# Mutations in a nanobody designed against a helix-turn-helix type 11 domain-containing protein

The target is a helix-turn-helix type 11 domain-containing protein from Flavobacteriaceae.

Target sequence: MDIRVINKIHERILKESTGTPKELAYALNVSERTVYNYIKFMRLELKAPIIYNRIKDTYEYETICNINFIHIESF

Starting nanobody, numbered sequentially along the chain: QVQLVESGGGLVQPGGSLRLSCAASGFTSDYYWMGWYRQAPGKQRELVARFFSESITAYADSVKGRFTISGDNAKNTVYLQMNSLKPEDTAVYYCNARDVESGDPEREKDYWGQGTQVTVSS

A model of the two together, with the target as the first chain:
Amino acid sequence: MDIRVINKIHERILKESTGTPKELAYALNVSERTVYNYIKFMRLELKAPIIYNRIKDTYEYETICNINFIHIESF
Amino acid sequence: QVQLVESGGGLVQPGGSLRLSCAASGFTSDYYWMGWYRQAPGKQRELVARFFSESITAYADSVKGRFTISGDNAKNTVYLQMNSLKPEDTAVYYCNARDVESGDPEREKDYWGQGTQVTVSS
């Protein structure tokens, strides 16, 4: 996993502006499968509470999570 | 087959407390998030609380400070401690489990319990 890609995904999730997995993959210049693998890694290894909002078409962090005490902010 | 069994609902006076339990069986991976939703008559089902881990939980604004979600990963069980109950909390409460293994939103599947009634009334 490339930490620079993780940080780019993290910043877009914070802004609730990733787009669909296809749009995010295009923005990052990676495949959709690579996006899924990064989301899975962030969820499982970094304990990030990432949900997908189908109305807004974005990944976002679940509201009022203590994300700042999770490993993502230490990048 | 994933099954979710809720318990602990009932009738309680305003200001009272209830503790809901949800036991899951049939999980095929370790990658399920569990939570509680509720649906009052004439309203849409809404998130009440979601359990990601012992250190990461989420709550609807309407229940913050009054409800506490907790879990026991060894038993695939989540609990909802409901304190300072109000008539507005009256609803059917549903346990949810969401499969988050793939990271693909189209493959995220929700499983639901049958629901348990909570009624807050004098």

All structures and binding effects described here are computational predictions, and none is an experimental finding.

## Trial 1: isoleucine in place of Ser102

With isoleucine in place of Ser102 in the nanobody's CDR3, predicted affinity decreases sharply. Neither residue touches the target consistently, so contacts do not explain the loss. The starting design remains the incumbent, the best design so far.

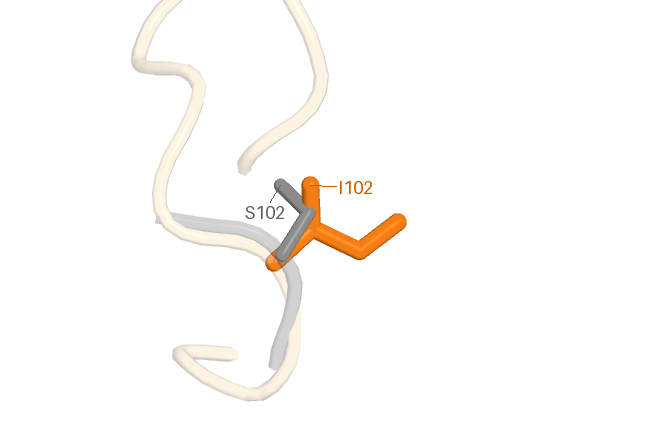
Isoleucine (orange, new) in place of Ser102 (gray, old), with no target residue (blue in close-ups) near enough to be drawn. These views use one predicted model apiece and draw its polar contacts as dashes; some don't hold up in repeat predictions, and the text doesn't count them.

## Trial 2: lysine in place of Ala58, aspartate in place of Glu101

Lysine at CDR2 position 58 and aspartate at CDR3 position 101 are together predicted to be beneficial. Where the old residues only graze the target, Lys58 forms a salt bridge with target Glu62, and Asp101 with target Lys40. The nanobody's Tyr31 also gains contact with target Arg43, and its Trp33 with target Ile51. Better charge pairing is a plausible cause, though neither mutation can be credited alone. Both enter the incumbent.

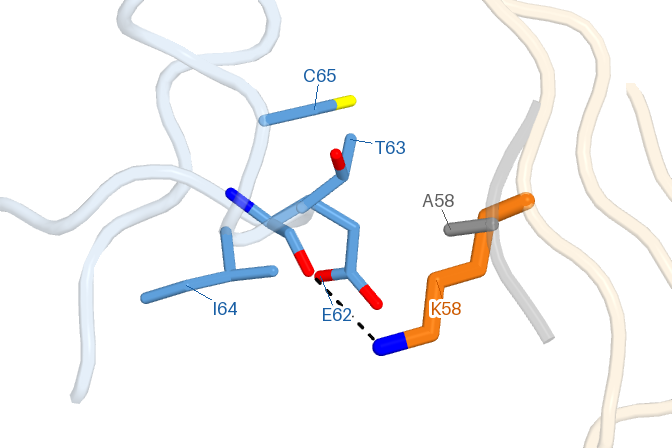
Lysine in place of Ala58, with target Glu62, Thr63, Ile64 and Cys65.

## Trial 3: glycine in place of Tyr31

Glycine at CDR1 position 31 is predicted to be neutral. The tyrosine lies against target Arg43 and Leu44 and hydrogen-bonds to the Arg43 backbone, whereas glycine merely brushes Leu44. The nanobody's Trp33 also loses target Ile51. These contacts appear dispensable, but the incumbent is unchanged.

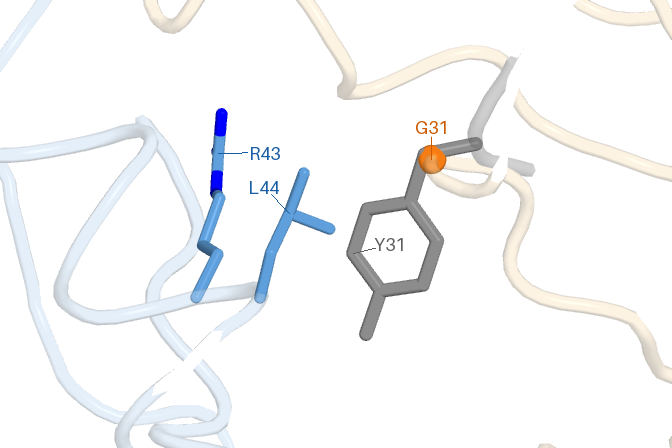
Glycine in place of Tyr31, with target Arg43 and Leu44.

## Trial 4: glycine in place of Asp101, proline in place of Asp104

Predicted affinity decreases greatly with glycine at 101 and proline at 104, both in CDR3. Proline still rests on target Tyr36, but glycine cannot pair with target Lys40, which the nanobody's Asp30 takes up instead. Although Val100 gains a backbone hydrogen bond to target Arg43, Gly103 loses its own to target Tyr59, and Glu106 loses its salt bridge with target Arg54. Altered backbone flexibility may reshape the loop. The pair is discarded.

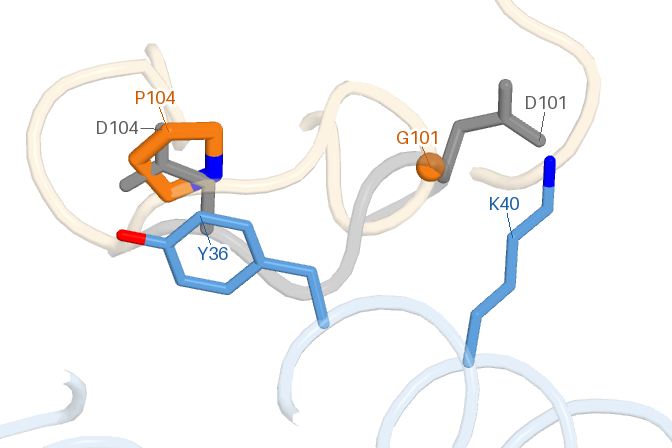
Proline in place of Asp104 and glycine in place of Asp101, with target Tyr36 and Lys40.

## Trial 5: tyrosine in place of Ser102, alanine in place of Gly103

Tyrosine at 102 with alanine at 103 is predicted to be strongly deleterious. In the incumbent, the Gly103 backbone hydrogen-bonds to target Tyr59, while the variant has no reliably modelled binding mode. This part of CDR3 may not accommodate larger residues, although either mutation could be responsible. Neither is kept.

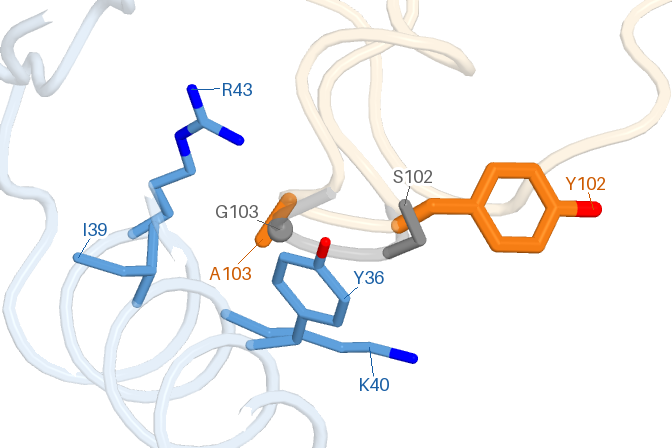
Alanine in place of Gly103 and tyrosine in place of Ser102, with target Tyr36, Ile39, Lys40 and Arg43.

## Trial 6: histidine in place of Tyr31

Histidine at position 31 leaves predicted affinity essentially unchanged. Its ring still covers target Arg43 and Leu44, but the hydrogen bond to the Arg43 backbone disappears, as does the contact between nanobody Trp33 and target Ile51. As with glycine, these losses seem to cost little. The incumbent keeps tyrosine.

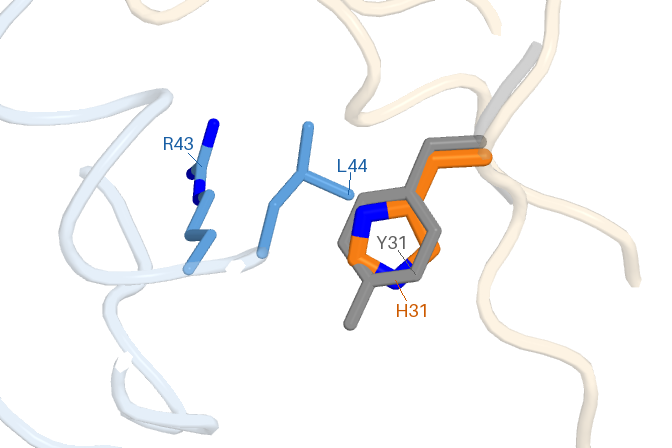
Histidine in place of Tyr31, with target Arg43 and Leu44.

## Trial 7: tyrosine in place of Asp104

Tyrosine at CDR3 position 104 is predicted to be highly deleterious. Like aspartate, it lies against target Tyr36, now joined by the nanobody's Pro105. However, Gly103 and Glu106 again lose their links to target Tyr59 and Arg54. The ring probably displaces the loop, and the extra packing does not compensate. Aspartate stays.

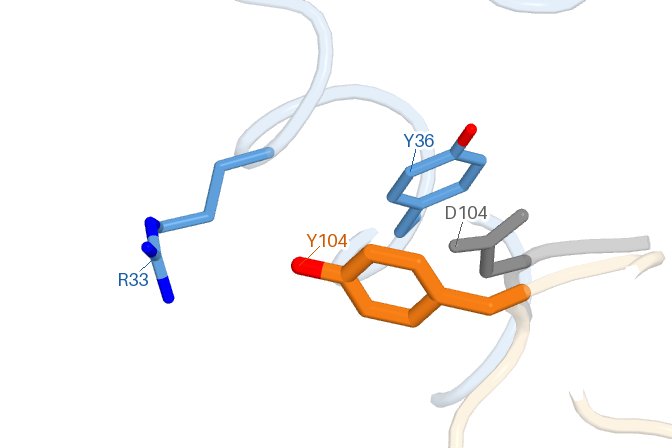
Tyrosine in place of Asp104, with target Arg33 and Tyr36.

## Trial 8: tryptophan in place of Tyr31, asparagine in place of Asp104

Tryptophan at 31 combined with asparagine at 104 decreases predicted affinity. Tryptophan keeps target Leu44 but gives up Arg43, and nanobody Trp33 loses target Ile51. Asparagine remains against target Tyr36. Since glycine at 31 sheds similar contacts harmlessly, the cause may be the tryptophan's bulk or the lost charge at 104. The incumbent stands.

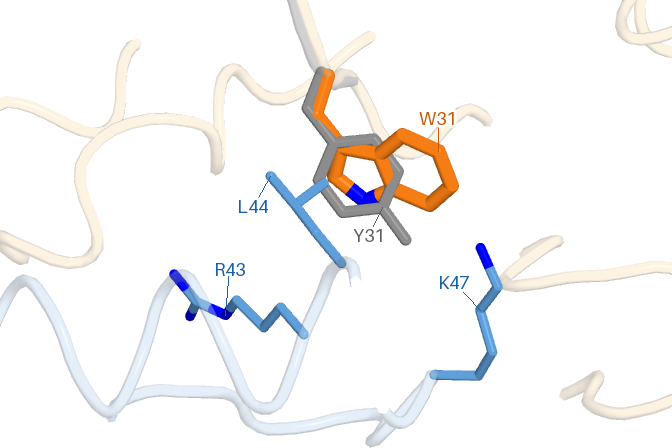
Tryptophan in place of Tyr31, with target Arg43, Leu44 and Lys47.

## Trial 9: tyrosine in place of Trp33

Predicted affinity increases with tyrosine at CDR1 position 33. The tryptophan packs against target Arg43, Pro49, Ile50 and Ile51. Tyrosine retains the Arg43 packing and forms hydrogen bonds to Arg43 and to the backbone of target Ala48 and Ile50, while the nanobody's Val100 gains a backbone hydrogen bond to Arg43. A smaller ring bearing a hydroxyl, which can both donate and accept hydrogen bonds, seems to suit these polar groups better. Tyr33 joins the incumbent.

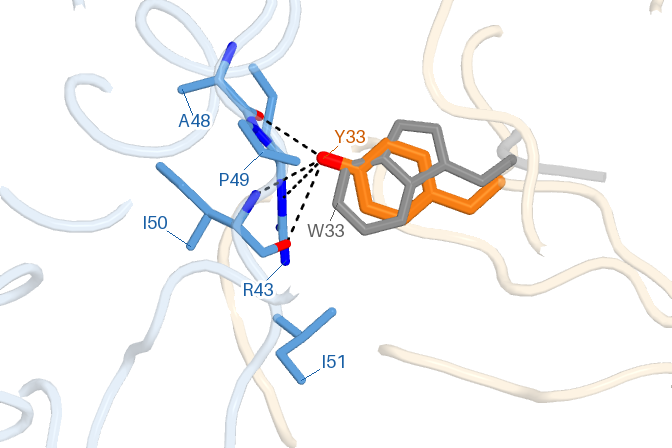
Tyrosine in place of Trp33, with target Arg43, Ala48, Pro49, Ile50 and Ile51.

## Trial 10: arginine in place of Tyr33, tyrosine in place of Asp104

Arginine at 33 together with tyrosine at 104 is predicted to be severely deleterious. The complex can no longer be modelled with confidence. Arginine would bring positive charge beside target Arg43, but tyrosine at 104 is already damaging alone, so the arginine's share is unknown. Both are rejected.

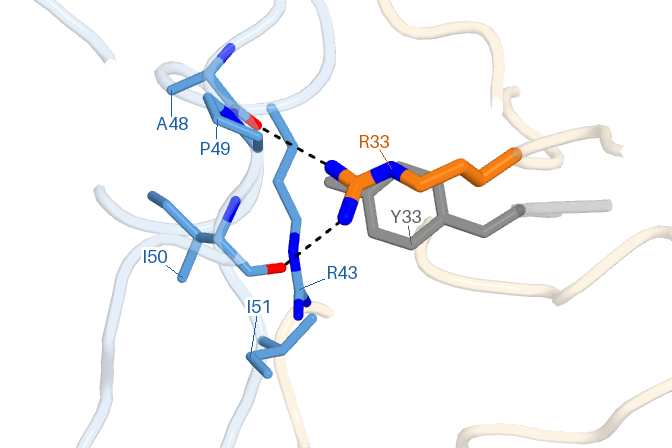
Arginine in place of Tyr33, with target Arg43, Ala48, Pro49, Ile50 and Ile51.

## Trial 11: aspartate in place of Tyr33, threonine in place of Pro105

With aspartate at 33 and threonine at CDR3 position 105, predicted affinity decreases steeply. No dependable structure emerges. Aspartate may be too short to replace the tyrosine's hydrogen bonds, and threonine lacks the rigid ring that Pro105 sets against target Pro21, Tyr52 and Tyr59. The two effects cannot be separated, and the incumbent is retained.

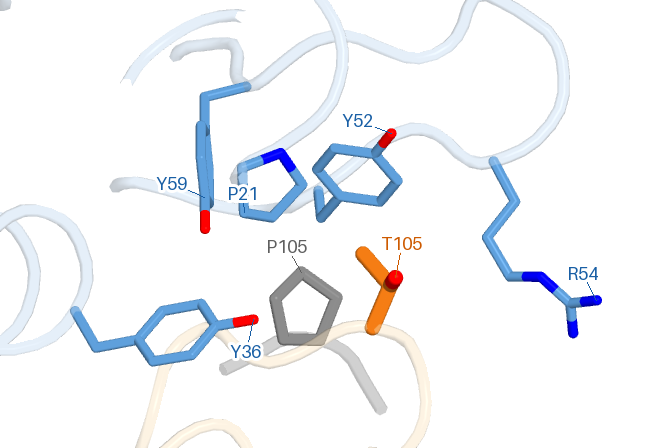
Threonine in place of Pro105, with target Pro21, Tyr36, Tyr52, Arg54 and Tyr59.

## Trial 12: proline in place of Val100

Proline at CDR3 position 100 is predicted to be strongly deleterious. Valine leans on target Arg43 and hydrogen-bonds to it through its own backbone, whereas the variant's placement is uncertain. Proline restricts backbone angles and may distort the loop. Valine remains.

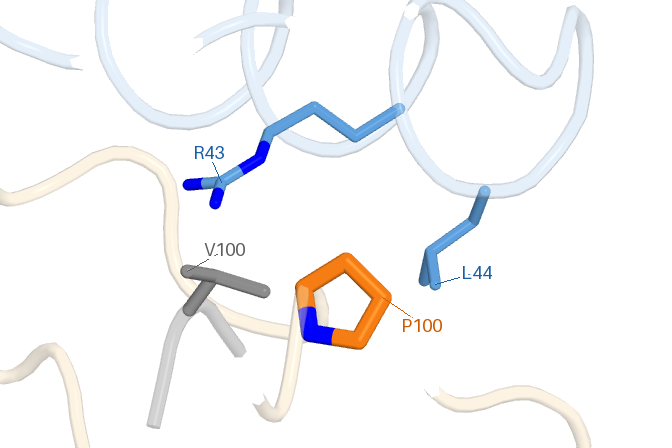
Proline in place of Val100, with target Arg43 and Leu44.

## Trial 13: isoleucine in place of Ser102, glutamine in place of Glu106

A large decrease in predicted affinity follows isoleucine at 102 and glutamine at 106. Isoleucine scarcely reaches target Tyr36, and uncharged glutamine forfeits the salt bridge with target Arg54. Nanobody Asp104 gains a hydrogen bond to target Tyr36, but Tyr33 loses its bond to target Arg43. Because isoleucine alone is damaging in trial 1, the salt bridge's value remains unclear. Neither mutation is carried forward.

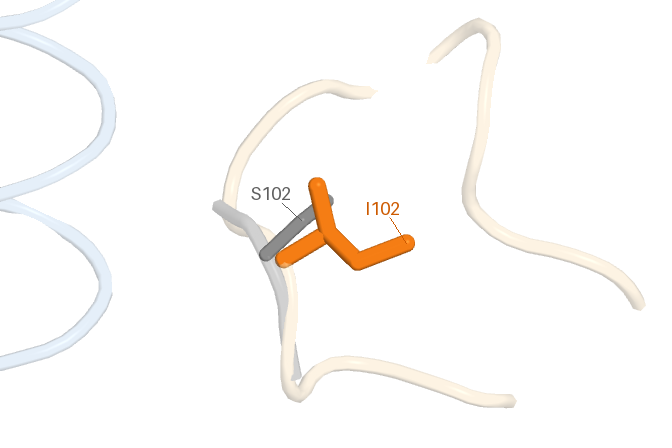
Isoleucine in place of Ser102, with no target residue close enough to be shown.

## Trial 14: phenylalanine in place of Tyr31, asparagine in place of Thr57

Phenylalanine at 31 and asparagine at CDR2 position 57 jointly increase predicted affinity. Phenylalanine preserves the packing on target Arg43 and Leu44 without the hydrogen bond to the Arg43 backbone. Asparagine, like threonine, only skims target Thr63. The contacts offer no clear reason for the gain, nor show which mutation supplies it. Both enter the incumbent.

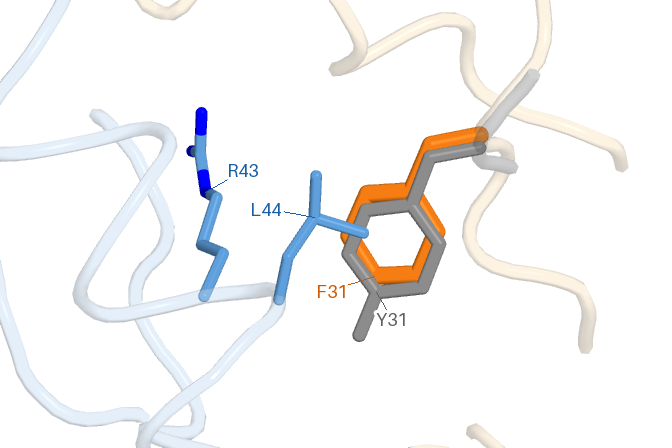
Phenylalanine in place of Tyr31, with target Arg43 and Leu44.

## Trial 15: methionine in place of Gly103

Methionine at CDR3 position 103 is predicted to be highly deleterious. It contacts target Glu32, Arg33 and Tyr36, but the backbone hydrogen bond to target Tyr59 is gone. Nanobody Tyr33 and Phe52 now reach target Ile51, and Asp101 hydrogen-bonds to target Tyr36 while Asp104 leaves it. This rearrangement suggests that a side chain here forces a less favorable fit, consistent with trial 5. Glycine is kept.

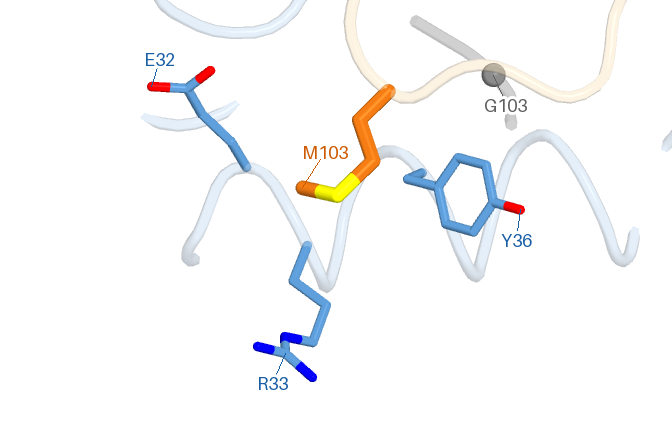
Methionine in place of Gly103, with the old binder overlaid on the new pose beside target Glu32, Arg33 and Tyr36.

## Trial 16: tyrosine in place of Lys58

Tyrosine at CDR2 position 58 is predicted to be neutral. In this incumbent, lysine packs against target Glu62 and Thr63 without its earlier salt bridge. Tyrosine keeps only Glu62, and nanobody Val100 loses its hydrogen bond to target Arg43. Positive charge at 58 thus appears unnecessary, though lysine stays.

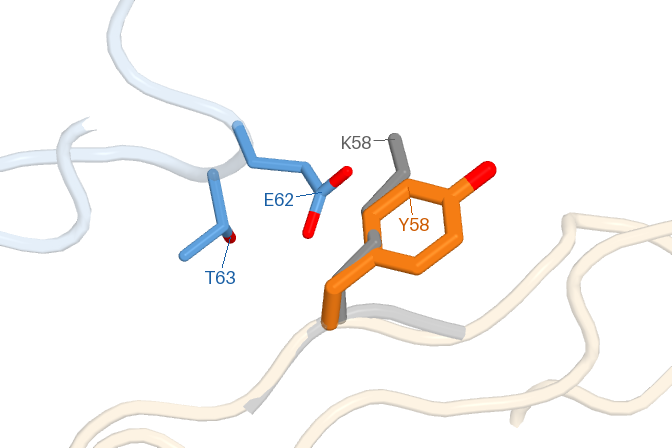
Tyrosine in place of Lys58, with target Glu62 and Thr63.

## The final design

The best design is the incumbent from trial 14, carrying Phe31, Tyr33, Asn57, Lys58 and Asp101. Its interface is confidently modelled, and its predicted affinity is far higher than that of the starting nanobody.

Final sequence: QVQLVESGGGLVQPGGSLRLSCAASGFTSDFYYMGWYRQAPGKQRELVARFFSESINKYADSVKGRFTISGDNAKNTVYLQMNSLKPEDTAVYYCNARDVDSGDPEREKDYWGQGTQVTVSS

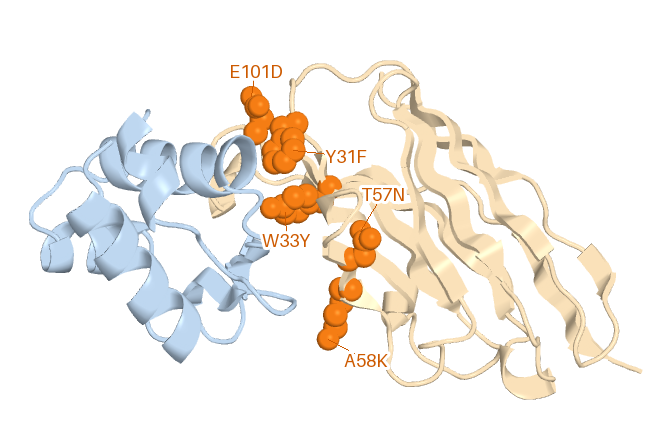
The final complex, with the target pale blue, the nanobody pale orange and the side chains that differ from the start as orange spheres.

## What the target wants from a binder

The predictions favor tyrosine at nanobody position 33, bonding to target Arg43 and the backbone of Ala48 and Ile50. This is the only gain traced to a single mutation. In CDR3, they favor keeping Val100 against target Arg43, a small Ser102, Gly103 bonded to target Tyr59, Asp104 on target Tyr36, and Pro105 against target Pro21, Tyr52 and Tyr59. Acidic residues at 101, 106 and 108 complement target Lys40, Arg54 and Arg43, respectively, although none is tested alone.

In CDR2, Arg50 pairs with target Glu62, and the hydrophobic Phe52 and Ile56 cover target Pro49, all without being varied. Positions 31 and 58 are comparatively tolerant. The predictions weigh most clearly against proline at 100 and bulky side chains at 102 to 104, and charged residues at 33 fare poorly in the combinations tried.